# A minibinder for a Mobiluncus mulieris signal peptide protein

The target is a Gram-positive signal peptide protein of the YSIRK family from Mobiluncus mulieris, possibly just one domain of it.

Target sequence: MSIFRKFAAGVATIAVGAMMAGTAVAAGGSWDGEQRHYNVYSTYDEVVSSQFFMPPPRVDRFDMATSVYATVTAYDQSNEEQVRLCYTEPYGTKIVACTLYKEIDGFLPIQGIGNFQVVGPNAEQINGGIYNNVSAKGSFTIQHMFPKGPSRPLISDGGVDSLVVSY

The 87-residue starting binder: GFKLKIEADEELLKDEIFREVVNYIILNAYLLLKAGYTSKEFLKEDIKDMVRKLASNYGIDIEFEEKEDELIIYFPDKDKELKVKIE

The two are predicted to dock like this:
């Protein structure tokens, strides 16, 4: 497959960190991912659907991210949907920082760097609630929150979220 | 809703790469639960999808065995398994 096909789709797609896996690495390095929406089965209570982005093994935990850029799409026929981008430290088993939830109407770009807030009861007492120490070796999660649940299960939604991590 | 209990062979966790993979499986499986699954079968399918992508990212072979209340993730390279019990 050629680049292979210019699937990075050249300049026209303008994706941050486009060219993705293939060629000269910008800004010291990058990795990317694309994840289809998982189904949402609950219709009565707050639910959170997550899409997961794990770094390739070649990334070193000391490679600090200079950009974590997400392109988020809304679930089809959802309402009151809010999204955020979250970070887990390398080898971690819990989310430690997220951007604030923001309403989504179809499409939302999110830059994590500069916008990650510490998660937890003492967040404001830790660096004013701002999380700055983001490793490119961290894992990232895009969370879609439905405060009251969708009005029906969201099955076979073909939506896609994408992420580019530069370091 | 469902609860997960994840058990790994200790020998699997001695390998840095496999420990990294297991940690991601644990994190992501618990996050998947928050989507309000009503079927253990649907939950197992999405866990398998997540694990397949993770294994592909690492170049690691995996095999699955499903039971009604359990998903077993087998790593041929180590001849060891990770058990995901769904309660």
């Amino acid at each position: 497959m050629s680049i292979f096909r210019k699937f990075a789709a050249g300049v026209a797609t303008i994706a941050v960190g486009a060219m993705m896996a293939g060629t000269a690495v910008a800004a010291g390095g990058s990795w990317d991912g694309e994840q289809r929406h998982y189904n949402v089965y609950s219709t009565y209570d707050e639910v959170v659907s997550s899409q997961f982005f794990m770094p390739p093994p070649r990334v070193d935990r000391f490679d600090m991210a200079t950009s974590v850029y997400a392109t988020v799409t809304a679930y089809d026929q959802s309402n009151e949907e809010q999204v955020r981008l979250c970070y887990t430290e390398p080898y971690g088993t819990k989310i430690v920082a997220c951007t604030l939830y923001k309403e989504i109407d179809g499409f939302l770009p999110i830059q994590g760097i500069g916008n990650f807030q510490v998660v937890g009861p003492n967040a404001e007492q830790i660096n004013g609630g701002i999380y700055n120490n983001v490793s490119a070796k961290g894992s990232f999660t895009i969370q879609h929150m439905f405060p009251k649940g969708p009005s029906r299960p969201l099955i076979s939604d073909g939506g896609v979220d994408s992420l580019v991590v530069s370091y | 809703g469902f609860k997960l209990k994840i058990e790994a062979d200790e020998e699997l966790l001695k390998d840095e790469i496999f420990r990294e993979v297991v940690n991601y499986i644990i994190l992501n499986a618990y996050l998947l639960l928050k989507a309000g699954y009503t079927s253990k079968e649907f939950l197992k399918e999405d866990i398998k999808d997540m694990v397949r992508k993770l294994a592909s990212n690492y170049g690691i072979d995996i095999e699955f065995e499903e039971k009604e209340d359990e998903l077993i993730i087998y790593f041929p390279d180590k001849d060891k398994e990770l058990k995901v019990k769904i309660e």

The site combines strands, carrying target V48, F52 and S139, with loops that present Y38, Y41, M54, prolines P55 to P57, Y91 and K137. The binder meets it mainly through helices 2 and 3.

All structures and binding changes here are computed, not measured in a laboratory. Each design adds mutations to the best design so far and is compared with it.

## The two helices across the site

Problem: Does binding get worse or better with L31F and A35F in helix 2 and D46N in helix 3?

Solution: Much worse, the prediction says, so the starting binder stays. Originally L31 rests on target F52 and I95, A35 makes backbone hydrogen bonds with target Y41 and V48, and D46 touches target Y38. The added rings may crowd the interface, but no reliable pose emerges to show it.

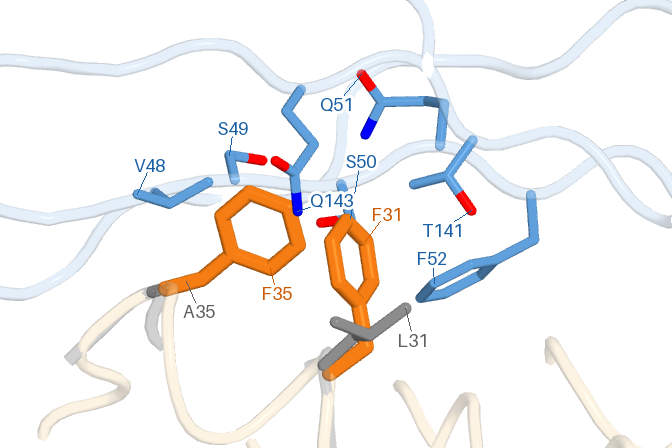
A35F and L31F laid onto the earlier pose near target V48, S50 and F52, with old side chains gray, new ones orange and target residues blue. Throughout, dashed lines are the polar contacts of just the one model drawn; the text follows the consensus of the predictions, so the two can differ.

Problem: Would you expect A35H in helix 2 and N57L in helix 3 to destabilise the complex?

Solution: No, it is likely stabilised, and both mutations carry forward. H35 keeps the backbone bond to target Y41, lies against Y38 and S49, and hydrogen-bonds to the backbone of N39 and S50. Histidine's flat, polar ring plausibly suits this mixed surface. L57 trades a bond to the target's P55 backbone for nonpolar contact with M54 and P56. Either mutation could supply the gain.

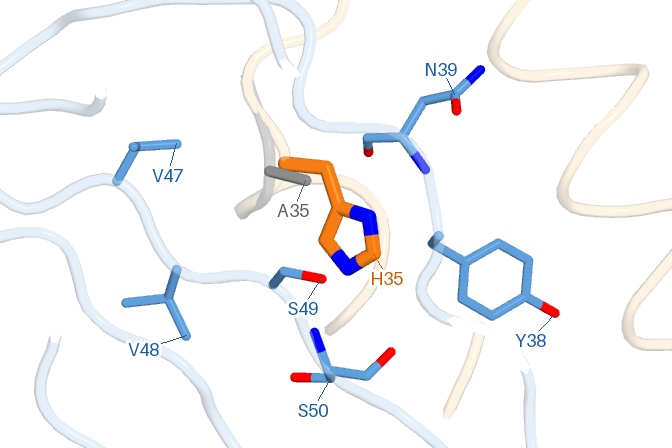
A35H beside target Y38, N39, S49 and S50.

Problem: How does binding shift, if at all, with E20F and N28Q in helix 2 and F42H in helix 3?

Solution: Predicted binding shifts upward, and all three are kept. F20 gives up glutamate's salt bridge to target K137 and hydrogen bond to Y91, but nestles among P55, P90, Y91 and K137. Prolines and tyrosine make good partners for an aromatic ring, which may explain the gain. Q28 and H42 retain their predecessors' contacts with target F52 and Y41, respectively.

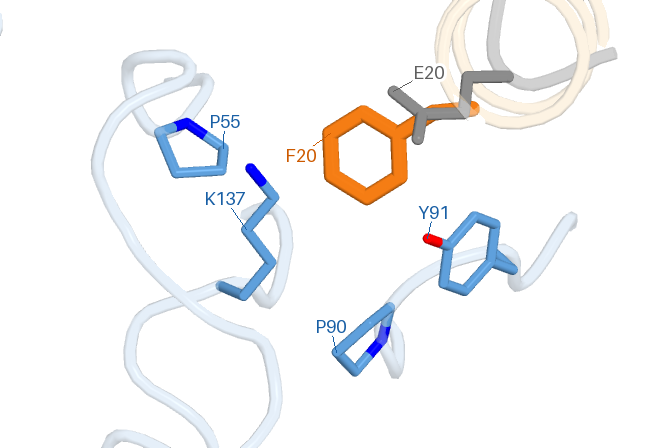
E20F among target P55, P90, Y91 and K137.

## Helix 2 and the target's strands

Problem: Is binding worse or better with L31K in helix 2 and D49N in helix 3?

Solution: Far worse, most likely, and the design is dropped. K31 still reaches target F52 but loses I95, N49 loses aspartate's hydrogen bond to target Y38, and the binder shifts. Placing a charge on a nonpolar patch and neutralising a hydrogen-bond acceptor could both be costly.

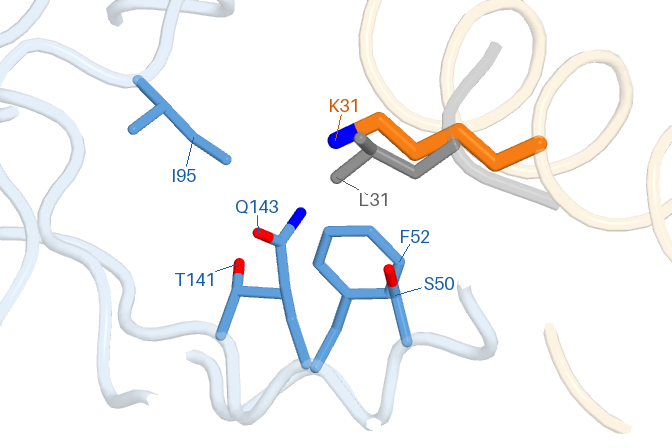
L31K near target F52 and I95.

Problem: Should N23H, Y24F and L27T, all in helix 2, destabilise the complex?

Solution: Yes, it is likely destabilised, so none is kept. H23 loses asparagine's bond to the target's Y91 backbone. F24, lacking a hydroxyl, loses the bond to the target's K137 backbone. T27 bonds to the backbone of target T93 but gives up leucine's packing on T88, T93 and K94, apparently too little compensation.

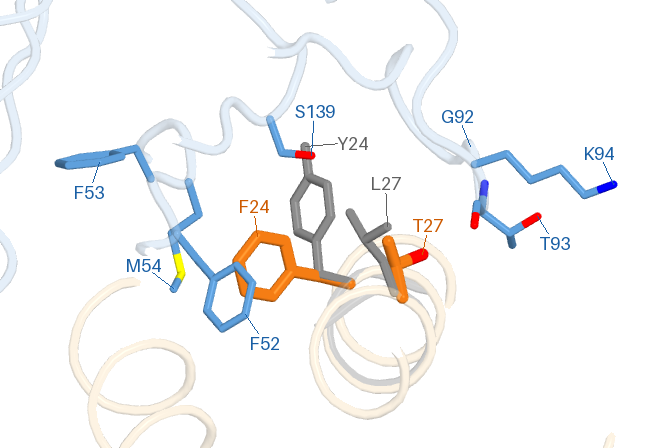
Y24F and L27T near target M54, T93, K94 and S139.

Problem: Which way does binding move with Q28Y, K34Y and H35F in helix 2?

Solution: Sharply downward in the prediction, and the design is set aside. Y28 adds contacts with target M54 and S139, and Y34 leans on target V48. F35 lies where histidine did but cannot hydrogen-bond to the backbone of target N39 and S50. Those polar bonds may matter more than extra aromatic surface.

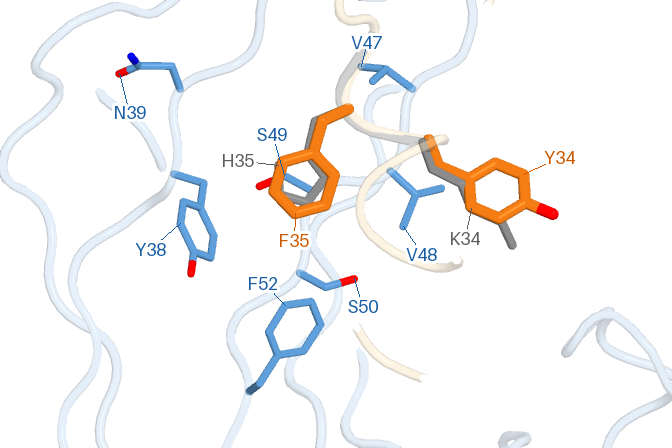
H35F and K34Y near target Y38, N39, V48 and S50.

## The target's proline loop and its neighbours

Problem: Does binding worsen or improve with K34F in helix 2 and H42W and Y58F in helix 3?

Solution: It is predicted to worsen greatly, so nothing carries forward. F34 adds packing on target V48, and W42 still meets target Y41. F58 touches target M54 and P57 but loses tyrosine's bond to the P55 backbone. That loss, or the added bulk elsewhere, could be responsible.

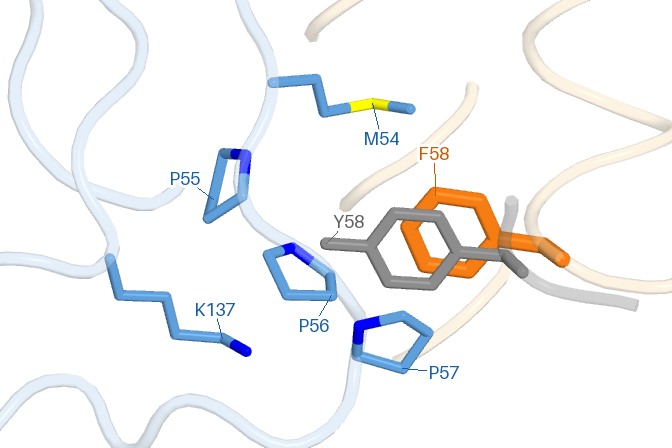
Y58F beside target M54, P55 and P57.

Problem: Would M50L and Y58L in helix 3, with G59P in the following loop, destabilise the complex?

Solution: Yes, most likely severely, and they are discarded. L58 keeps target P57 but again cannot bond to P55. Position 50 only grazes the target with either side chain, and position 59 makes no lasting contact, though proline could strain a turn that glycine allows.

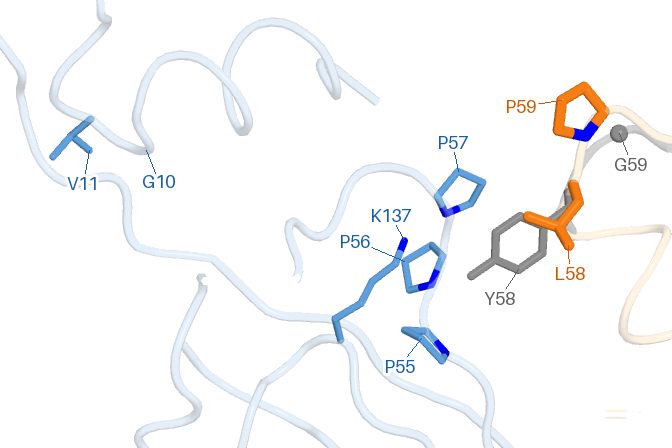
Y58L and G59P near target P55, P56 and P57.

Problem: How does binding respond to Y24F and L32I in helix 2 and L57V in helix 3?

Solution: The modelled shift is downward, so the best design so far stands. F24 again loses the bond to target K137. I32 keeps target Y38 but loses F52, while V57 keeps target M54 but loses P56. Side chains branched close to the backbone seem to lack leucine's reach here.

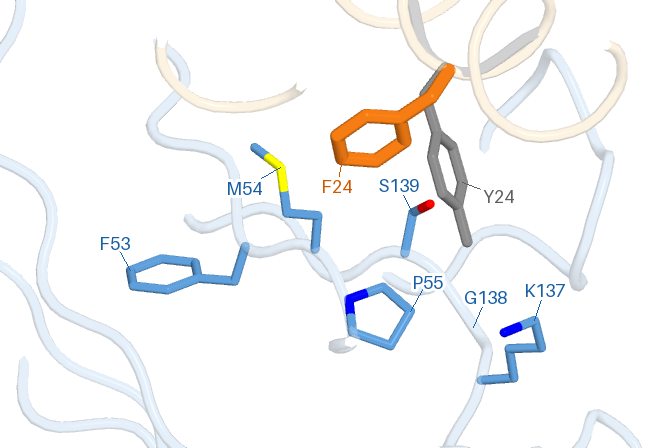
Y24F near target M54, P55, K137 and S139.

Problem: Is binding better or worse with Y24F in helix 2, Y37L in the next loop and D49L in helix 3?

Solution: Much worse, most likely, and none is retained. L37 still touches target Y41, but F24 and L49 lose their predecessors' hydrogen bonds to target K137 and Y38, respectively. Nonpolar replacements appear a poor trade for those bonds.

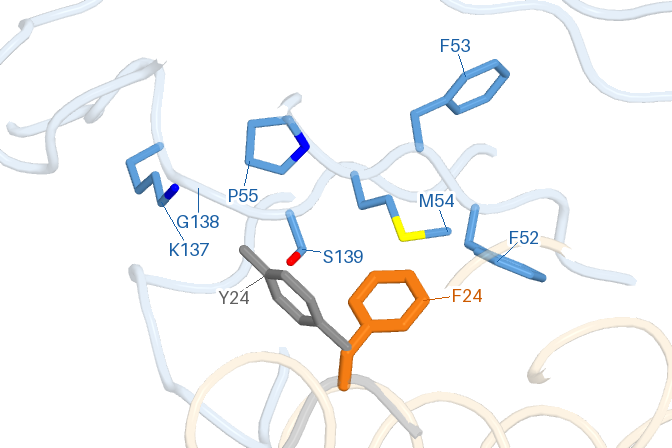
Y24F near target F52, M54, K137 and S139.

Problem: Do you expect K53Y and L57I in helix 3 to destabilise the complex?

Solution: Yes, the predicted loss is large, and both are dropped. Y53 swaps lysine's hydrogen bond to target Q35 for packing there and contacts with M54. I57 only brushes the target's M54 and prolines, and the binder moves. The new shapes may prevent the helix from seating closely.

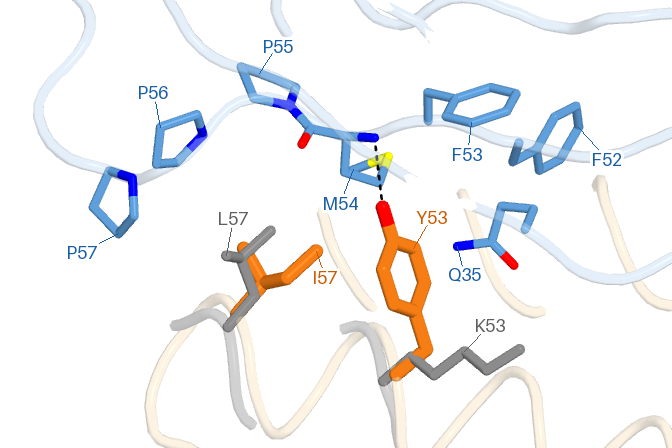
L57I and K53Y near target Q35, M54 and P56.

## Helix 3 and target Y38

Problem: What happens to binding with D46Y, S56N and L57V in helix 3?

Solution: It is predicted to fall steeply, and the design is dropped. Beforehand, D46 meets target Y38, L57 covers target M54 and P56, and S56 has no steady partner. The variant has no dependable pose, so the cause stays open.

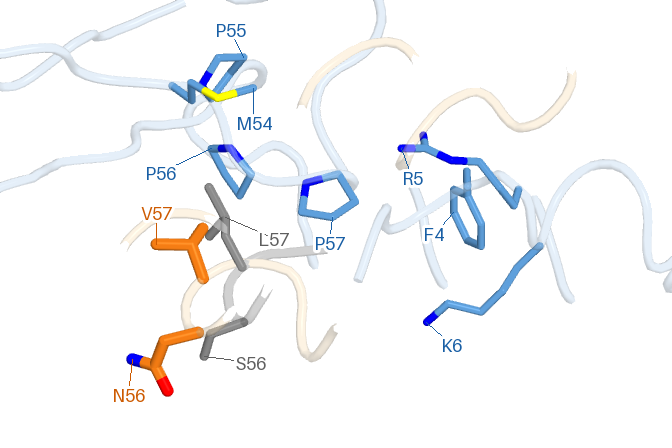
L57V and S56N near target M54, P55 and P56.

Problem: Does binding get worse or better with D46L and R52E in helix 3?

Solution: Far worse, by prediction, so neither stays. L46 still touches target Y38, and position 52 has no steady contact before or after. These contacts explain little, although binder F20, Y24 and L32 each lose some packing, suggesting an indirect effect.

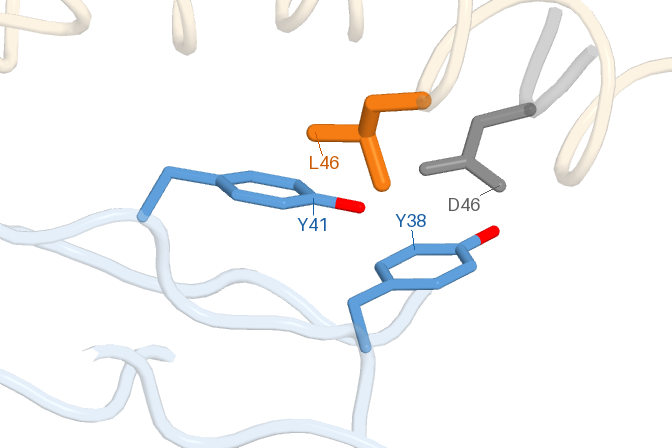
D46L beside target Y38 and Y41.

Problem: Would N23H and L31I in helix 2, with D46M in helix 3, destabilise the complex?

Solution: Yes, probably by a wide margin, and they are left behind. H23 loses the bond to the target's Y91 backbone, I31 loses target I95, and M46 stays on target Y38. The pose shifts, bringing binder R19 near target R61, where like charges may repel.

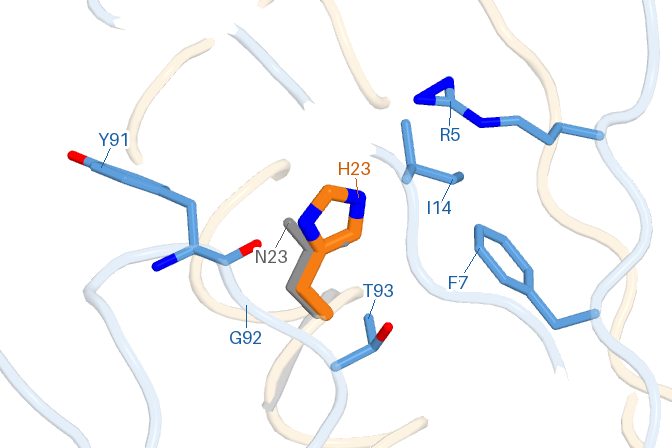
N23H near target Y91, G92 and T93, with the old binder laid onto the new pose.

## The ends of helix 2

Problem: How does binding shift with K34G at the end of helix 2, T38K in the next loop and L54S in helix 3?

Solution: Predicted binding shifts upward, and all three carry forward. G34 keeps the backbone bond to target V48, which needs no side chain. K38 lies against target Y41, whereas threonine only grazed S42. S54 still touches target M54, which binder F20, V21 and Y58 now also reach. The smaller serine may make room, though no mutation is tested alone.

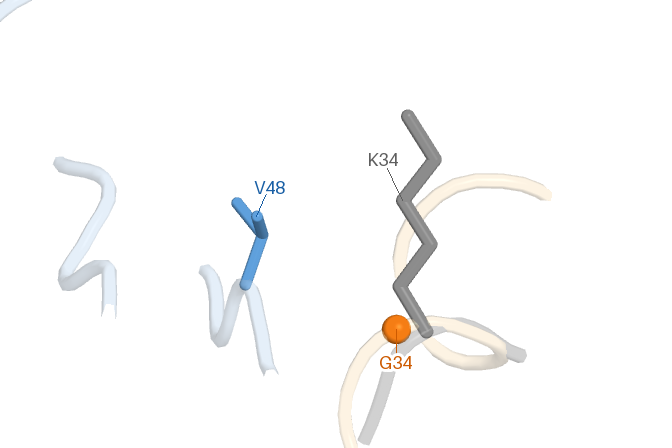
K34G beside target V48.

Problem: Is binding worse or better with N23V and G34I in helix 2 and D46V in helix 3?

Solution: Much worse, most likely, and the design is rejected. V23 loses asparagine's contacts with target Y91 and T93, and I34 loses the backbone bond to target V48. V46 still meets target Y38. These branched side chains may also sit poorly in helices.

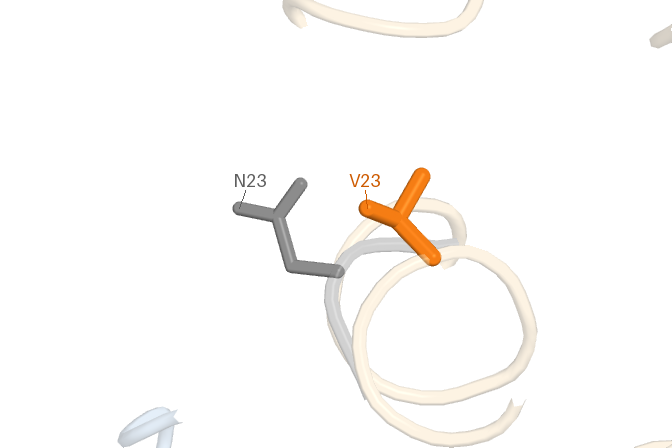
N23V, with the old binder laid onto the new pose and no target residue close enough to draw.

Problem: Would you expect F20L in helix 2 and D46L in helix 3 to destabilise the complex?

Solution: Yes, the complex is likely much less stable, so neither is kept. L20 holds target Y91 but loses M54, P55, P90 and K137. L46 leaves target Y38, and the binder shifts. Leucine seemingly cannot span the surface that phenylalanine covers.

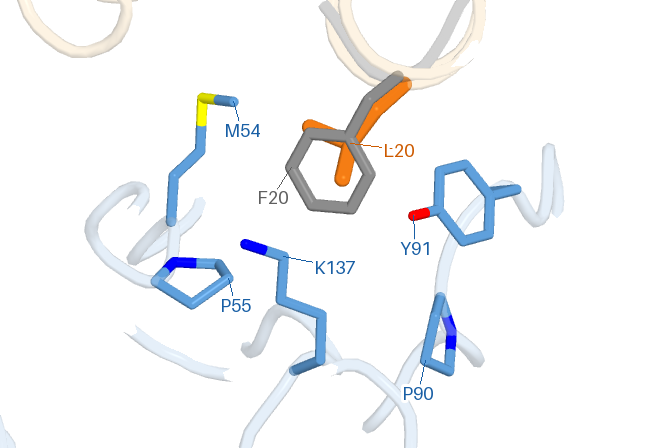
F20L among target M54, P55, P90, Y91 and K137.

Problem: Where does binding go with E16R and H35N in helix 2 and D46E in helix 3?

Solution: Far downward in the prediction, and none carries forward. The mutations replace E16, which hydrogen-bonds to target Y91, along with H35 and D46, which both touch target Y38. Without a trustworthy pose, their effects cannot be traced.

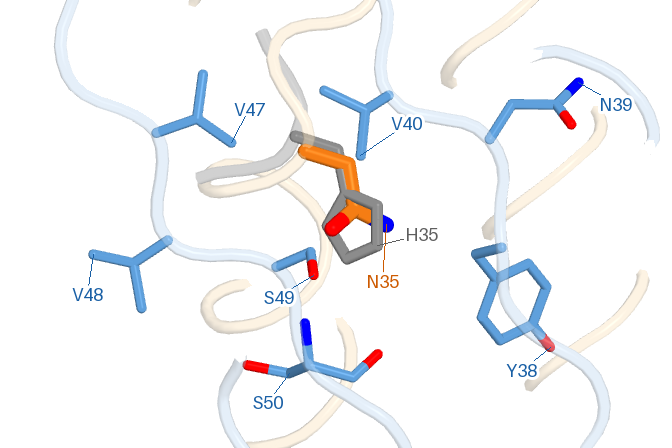
H35N laid onto the earlier pose near target Y38, N39, S49 and S50.

## The whole interface

The best design overall carries E20F, N28Q, K34G, A35H, T38K, F42H, L54S and N57L. Its modelled interface is confident, and it is predicted to bind far better than the starting binder.

Final sequence: GFKLKIEADEELLKDEIFRFVVNYIILQAYLLLGHGYKSKEHLKEDIKDMVRKSASLYGIDIEFEEKEDELIIYFPDKDKELKVKIE

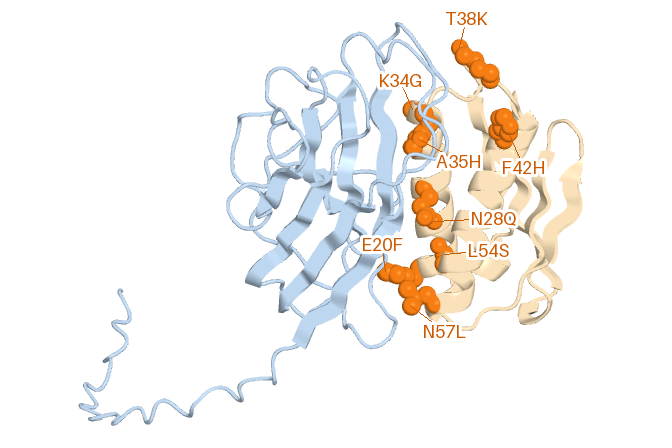
The final complex, with the target pale blue, the binder pale orange and side chains that differ from the start as orange spheres.

What does this target want? Because mutations come in groups, each preference is an inference. The predictions favor an aromatic ring at binder position 20, among target P55, P90 and Y91. They favor leucines at 27, 31 and 32, across target T93, I95 and F52, and at 57, against M54 and P56. Small residues appear to suit binder positions 34 and 54.

They also favor polar groups that reach the target's backbone: binder N23 to Y91, H35 to N39 and S50, Y58 to P55, and Y24, now to F53 and M54. Binder D46 and D49 are best left beside target Y38, since every design replacing either fares far worse.

The predictions argue against removing the tyrosine hydroxyls at 24 and 58, swapping interface leucines for isoleucine, valine or threonine, placing a charge at 31, and putting bulky nonpolar side chains at 34 or 35.